# Mutating an antibody Fv against a RelE/StbE family toxin

The target is a type II toxin-antitoxin system mRNA interferase toxin of the RelE/StbE family, from an Actinomycetes bacterium.

Target sequence: MMPFKLEFLDLAFDEWCKLDSAVATRLRKKLDRRLEQPRIESQRLHGTLADCFKIRDDKSGSRVVYVIEDDEHVVLVVSVGKRADGAAYRIAEARRD

Starting antibody, numbered sequentially along each chain: VH: EVQLVESGGSVVQPGRALRLSCAASGITLKDRGMYWVRQAPGKGLEWLGYIGRKRTHRYYADSVKGRFTISRDNSKNTLYLQMNSLRIEDTAVYYCAKLDSSKSFFFYGMGVWGQGTTVTVSS VL: QSVLTQPRSVSGSPGQSVTISCTGTSSKRFQNMPYSWYQQHPGKAPKFMIYDDSKRPSGVPDRFSGSKSGNTASLIISGLQAEDEADYYCSSNITYYHQVFGGGTQLTVL

Backbone model:
Amino acid sequence: MMPFKLEFLDLAFDEWCKLDSAVATRLRKKLDRRLEQPRIESQRLHGTLADCFKIRDDKSGSRVVYVIEDDEHVVLVVSVGKRADGAAYRIAEARRD
Amino acid sequence: EVQLVESGGSVVQPGRALRLSCAASGITLKDRGMYWVRQAPGKGLEWLGYIGRKRTHRYYADSVKGRFTISRDNSKNTLYLQMNSLRIEDTAVYYCAKLDSSKSFFFYGMGVWGQGTTVTVSS
Amino acid sequence: QSVLTQPRSVSGSPGQSVTISCTGTSSKRFQNMPYSWYQQHPGKAPKFMIYDDSKRPSGVPDRFSGSKSGNTASLIISGLQAEDEADYYCSSNITYYHQVFGGGTQLTVL
């Protein structure tokens, strides 16, 4: 099974760069594993973010929020941090392409 | 064997335009991230821009934004760099390079490079 | 004026080890980003030597190794050989799509 490719929105990438290095290291390991099977229903978000899934760092509470673009075989990271403020807006903008 | 071959480099006058090609073999460019990089004589490597997979997002260095355009023709398995309003400082060897994306994690650089094509801009 | 700083030159004798450093100007941005290294002989295209800070592509000898501490990456070349004389460039990311190169380091084998 071919793993999904990882992409970031620019704003999410900026948020990733601001993580403490220990948090980034732990989340990276979880991301690498998640790309094998990114559709984990227990990690799906709710409401306006129902298309999204999360990976959480238990120690810091920081998380990666992503959508799955099945046609492109891509996991697109839309938010990184302790809050997902504006993630729905970011997704809407990305989908206008 | 994966190969990238640039062509189209020549000697041109300032203000003129030139289109470079990057033909790929042994790999399909469709759904691949691709880069253009240049190197002026005796200088270091300079990232020029990137063309993404499906979104056709194109990103450029400030030094060439507005003058250069990256495009791709998937039916010809070829990447292009359209260079307009050429300046003397655009004199360089131009390389195309493929993002190494065989793994499921972060960026890990430009795994395959062409041999380059030389552009000389002089009066 | 690169945001990645490399020494202009380093030298070593055959059989010795050398280290080439690459330091990002913004510690937060680059400490979480992977670094890559490229070797370039005169008149040749760059060759991909190290990715993801420390991993070697297929065909790169294990005497080339990489490491990273904070926002500083290092390329270590052990058992130095004459053919290692070349320019070496580090690279990392400013944004997801925008990579930058260090200014390059000229390695001389004496």

All structures and binding changes here are predictions from a computational model, not measurements.

## 1. Heavy 106 and light 52

What happens with F to Y at heavy position 106 and D to Y at light position 52?

Result: A predicted loss. In the starting design, heavy F106 in CDR-H3 nestles against target L6, F8, W16 and R28, while light D52 in CDR-L2 forms a salt bridge with that arginine. Adding a hydroxyl to a largely hydrophobic patch or removing the charge could hurt, but the candidate has no reliable pose to check.

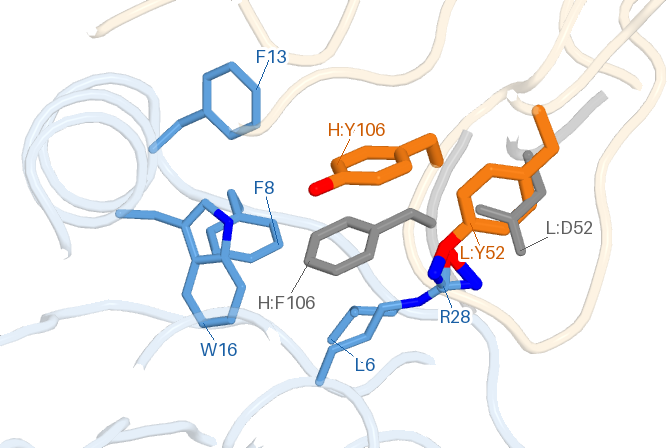
F to Y at heavy 106 and D to Y at light 52 (old side chains gray, new orange), with target L6, F8, F13, W16 and R28 in blue. The close-ups each come from a single predicted structure, whose polar contacts are dashed; some don't hold up in repeat predictions, and the text doesn't count them.

## 2. Heavy 107 and light 96

How do F to W at heavy position 107 and Y to R at light position 96 fare?

Result: The model predicts a loss. Both original rings touch target F13, and light Y96 in CDR-L3 also meets target E7, F8 and the L6 backbone. Extra bulk or charge may suit this aromatic surface poorly, though the new contacts are unresolved.

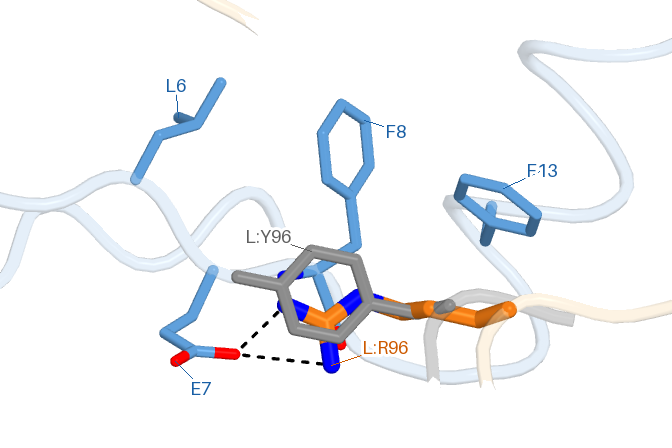
Y to R at light 96, with target L6, E7, F8 and F13.

## 3. Light 29 and 31

What follows from R to S at light position 29 and Q to D at light position 31, both in CDR-L1?

Result: Predicted binding shows a loss. Light R29 pairs with target D14 and rests on C17, while light Q31 grazes target S21. The loop becomes more negative near an acidic residue, a possible cause that the uncertain pose cannot confirm.

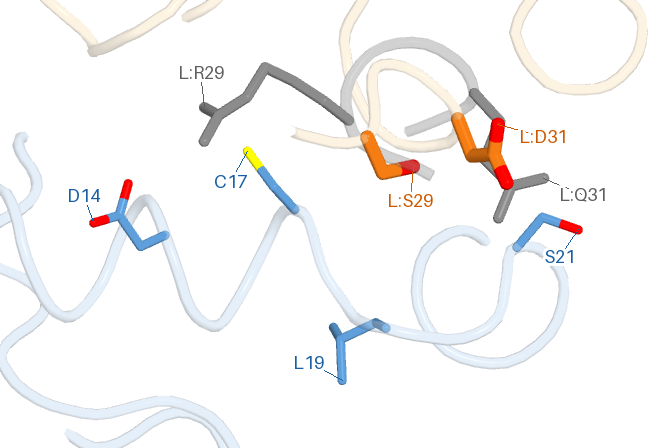
R to S at light 29 and Q to D at light 31, with target D14, C17, L19 and S21.

## 4. Light 52 and 93

What about D to S at light position 52 with N to G at light position 93?

Result: This pair gives a predicted loss. It removes the charge facing target R28 and the CDR-L3 side chain lying against target F13. Either could matter, and the candidate cannot be placed with confidence.

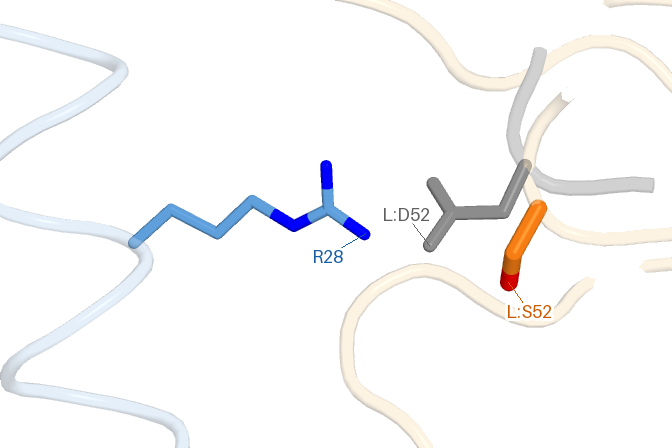
D to S at light 52, with target R28.

## 5. Heavy 59 and 101

How does binding respond to Y to V at heavy position 59 and S to N at heavy position 101?

Result: The prediction is about level, so the starting design remains the running best. Heavy 59 loses a faint contact with target D10, and heavy 101 only brushes target K5 either way. A new hydrogen bond from light Y97 to target E7 brings no evident net benefit.

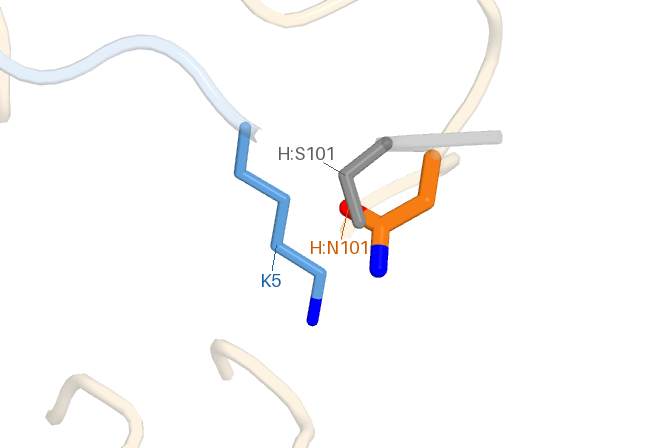
S to N at heavy 101, with target K5.

## 6. Heavy 55, heavy 105 and light 30

What comes of R to K at heavy position 55, F to S at heavy position 105 and F to W at light position 30?

Result: A predicted gain, making this the running best. Heavy S105 keeps the contact with target D32 and adds a hydrogen bond that phenylalanine cannot offer. Heavy 55 gives up its salt bridge to target E7, but its CDR-H2 neighbor R53 gains one to target E69 and packs against E72. Light 30 makes no lasting contact before or after. No single mutation can take the credit.

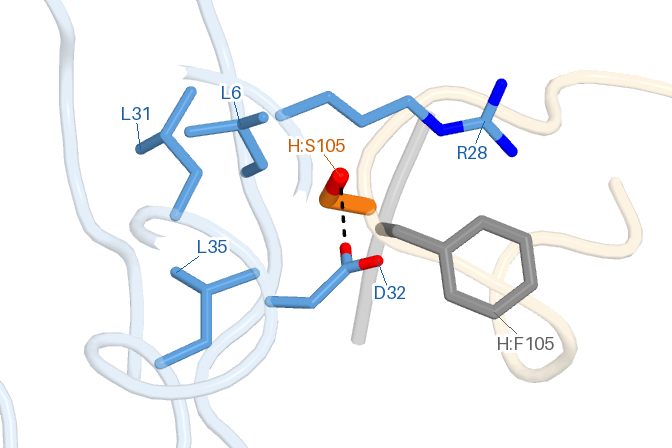
F to S at heavy 105, with target L6, R28, L31, D32 and L35.

## 7. Heavy 53 and light 52

What is the effect of R to Q at heavy position 53 and D to P at light position 52?

Result: A loss is predicted. Heavy R53 forms salt bridges with target E7, E69 and E72, whereas neutral glutamine only hydrogen-bonds to target K5. Light P52 also drops the bridge to target R28. Lost charge pairing at either site is a plausible cause.

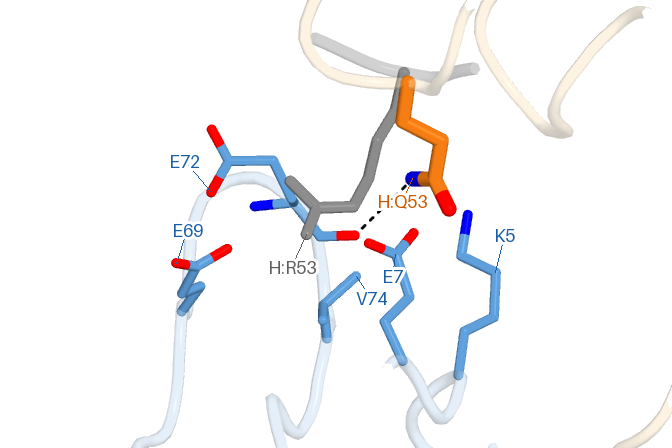
R to Q at heavy 53, with target K5, E7, E69, E72 and V74.

## 8. Light 52 and 97

How do D to E at light position 52 and Y to K at light position 97 compare with the running best?

Result: They bring a predicted loss. Light E52 retains the salt bridge to target R28, and light 97 loses only a glancing contact with target D10. The contacts do not explain this outcome.

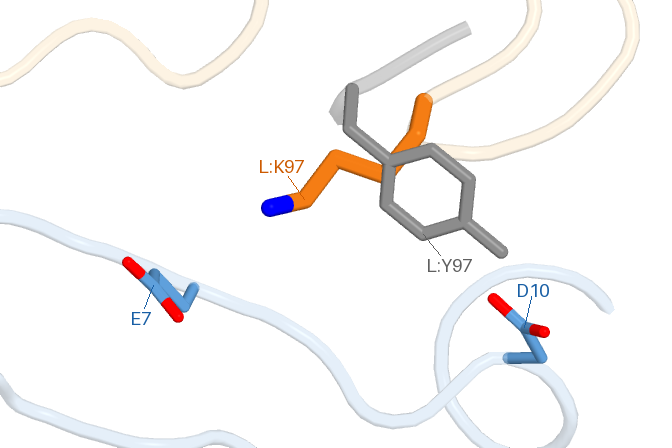
Y to K at light 97, with target E7 and D10.

## 9. Light 52 and 97

What if the mutations are instead D to Q at light position 52 and Y to N at light position 97?

Result: The predicted loss is large. Glutamine lacks the charge to pair with target R28, and asparagine replaces a ring that skims target D10. Without a trustworthy pose, the size of the drop is unexplained.

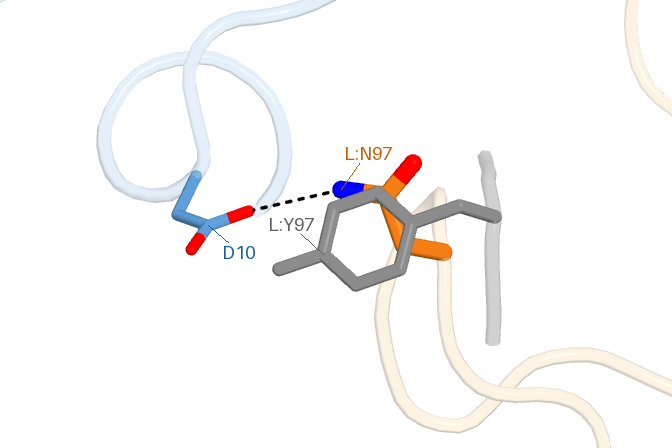
Y to N at light 97, with target D10.

## 10. Light 95 and 97

What do T to N at light position 95 and Y to T at light position 97 do?

Result: The model reports a loss. Both CDR-L3 positions touch the target only faintly around D10, before and after. The cause may lie elsewhere: heavy K54 loses a salt bridge to target E69, and heavy D31 approaches the similarly charged target E72.

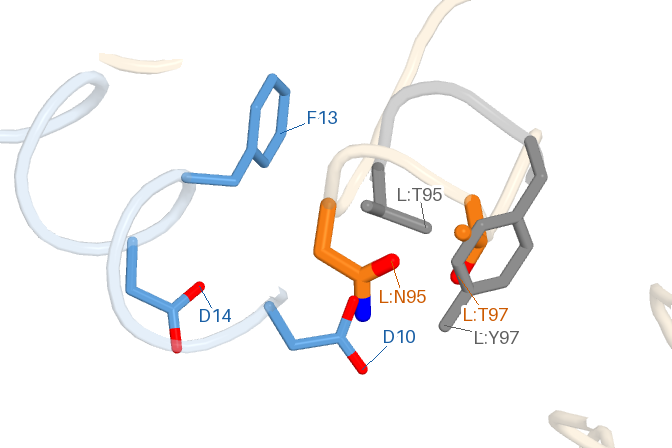
T to N at light 95 and Y to T at light 97, with target D10, F13 and D14.

## 11. Light 29 and 95

Where do R to N at light position 29 and T to S at light position 95 lead?

Result: To a predicted gain, and both join the running best. Light N29 gives up the salt bridge to target D14 and just brushes C17, L19 and S21. Light S95 and the light Y96 backbone now hydrogen-bond to target D10, while heavy K54 gains a bridge to target E72. Together these seem to outweigh the lost pairing.

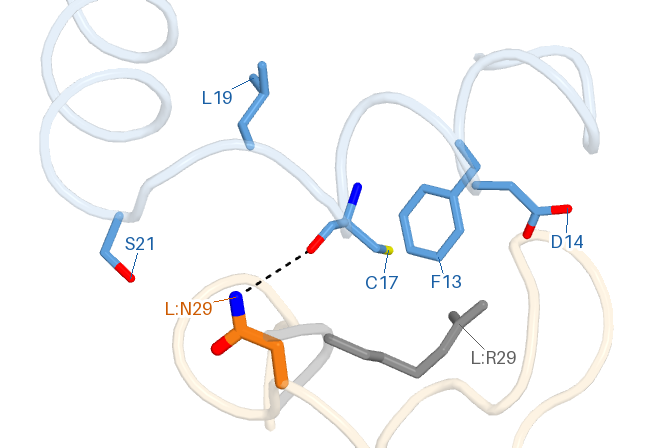
R to N at light 29, with target F13, D14, C17, L19 and S21.

## 12. Heavy 53 and 54

What happens with R to H at heavy position 53 and K to N at heavy position 54?

Result: Modelled binding suffers a loss. Salt bridges to target E7, E69 and E72 give way to hydrogen bonds with E7 and E72, suggesting that this acidic patch prefers a full positive charge. Light Y96 and Y97 also lose contacts with target D10.

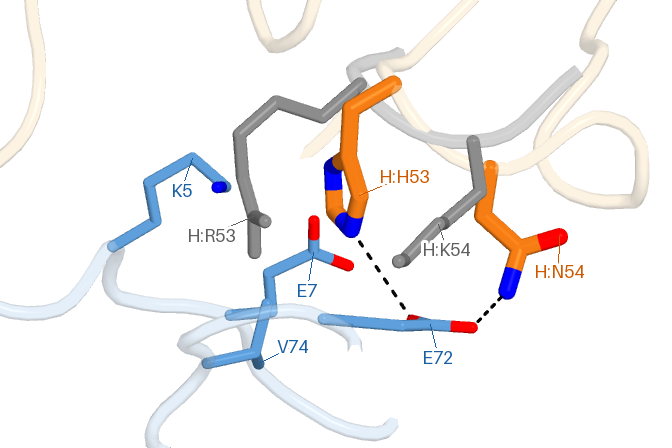
R to H at heavy 53 and K to N at heavy 54, with the old binder overlaid on the new pose beside target K5, E7, E72 and V74.

## 13. Heavy 53 and 101

How does the candidate with R to K at heavy position 53 and S to F at heavy position 101 fare?

Result: A predicted loss. Heavy K53 bridges only to target E72, probably because lysine cannot span the acids as arginine's broad tip does. Heavy F101 still touches target K5 but lacks the backbone hydrogen bond that S101 now makes. Heavy K54's bridge to target E72 and light Y96's bond to target D10 also disappear.

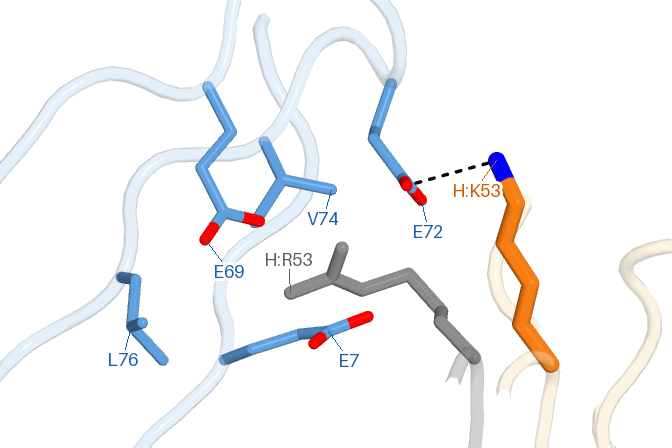
R to K at heavy 53, with target E7, E69, E72, V74 and L76.

## 14. Heavy 30 and light 96

What about K to I at heavy position 30 with Y to A at light position 96?

Result: The model predicts a gain, and this becomes the running best. Light Y96 lies against target E7, F8 and F13, while the smaller alanine settles against D10 and F13. Heavy 30 in CDR-H1 has no stable contact either way, though heavy R32 now packs against target K5. A better fit may offset the lost contacts of heavy K54 with target E72 and light Y97 with target D10, but the cause is unclear.

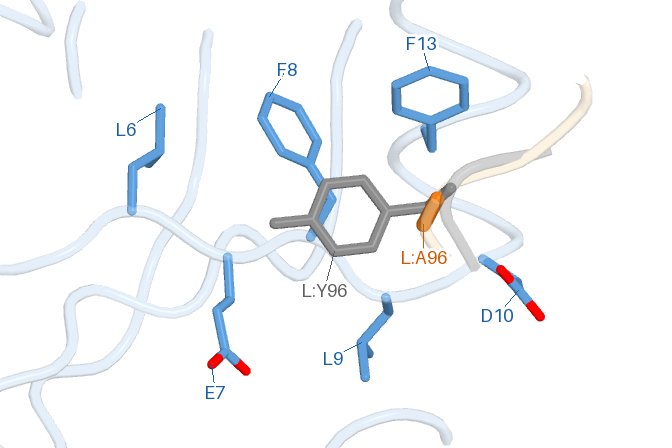
Y to A at light 96, with target E7, F8, D10 and F13.

## 15. Heavy 103 and light 35

What follows from K to S at heavy position 103 and Y to F at light position 35?

Result: A gain is predicted, and both mutations are kept. Neither original residue holds a target contact, and afterward only heavy S103 grazes target K5. Removing a positive charge near that lysine may ease repulsion, but the contacts alone do not account for the gain.

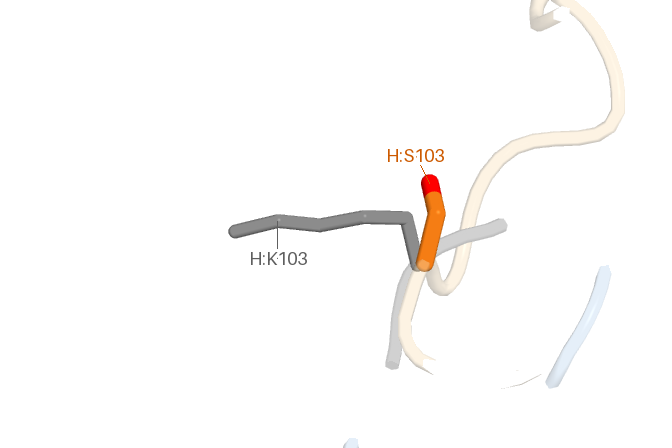
K to S at heavy 103, with no target residue near enough to draw.

## Which design is best overall?

Candidate 15 is, with a large predicted gain over the start. It carries the mutations of candidates 6, 11, 14 and 15.

Final sequence: VH: EVQLVESGGSVVQPGRALRLSCAASGITLIDRGMYWVRQAPGKGLEWLGYIGRKKTHRYYADSVKGRFTISRDNSKNTLYLQMNSLRIEDTAVYYCAKLDSSSSSFFYGMGVWGQGTTVTVSS VL: QSVLTQPRSVSGSPGQSVTISCTGTSSKNWQNMPFSWYQQHPGKAPKFMIYDDSKRPSGVPDRFSGSKSGNTASLIISGLQAEDEADYYCSSNISAYHQVFGGGTQLTVL

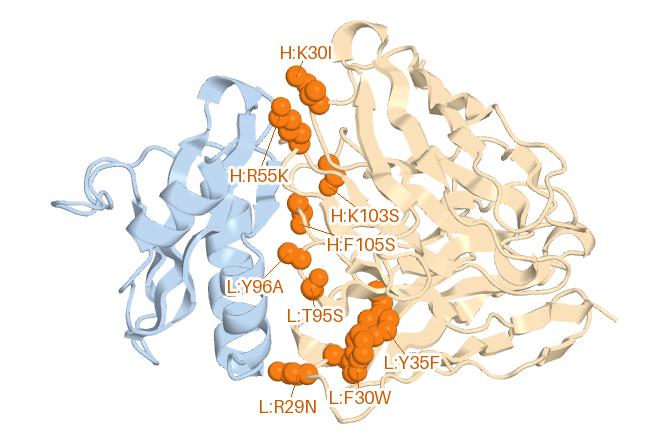
The final complex, with the target pale blue, the binder pale orange and side chains that differ from the start as orange spheres.

## What does this target want from a binder?

The predictions favor a hydrophobic center flanked by matched charges. In the final design, heavy F106 and F107, with light N93 and A96, cover target L6, F8 and F13. Heavy R53 spans target E7, E69 and E72, while light D52 pairs with target R28 and heavy D31 with target K5.

Around these, the predictions favor compact side chains and hydrogen bonds: serine at heavy 103, heavy 105 and light 95, asparagines at light 29 and 32 reaching the target backbone at C17 and L19, and alanine at light 96, whose backbone bonds to target D10.

They argue against replacing heavy R53 or light D52, even with the same charge, and against enlarging the central phenylalanines or putting arginine at light 96. Every candidate combines mutations, so each single-position preference remains an inference.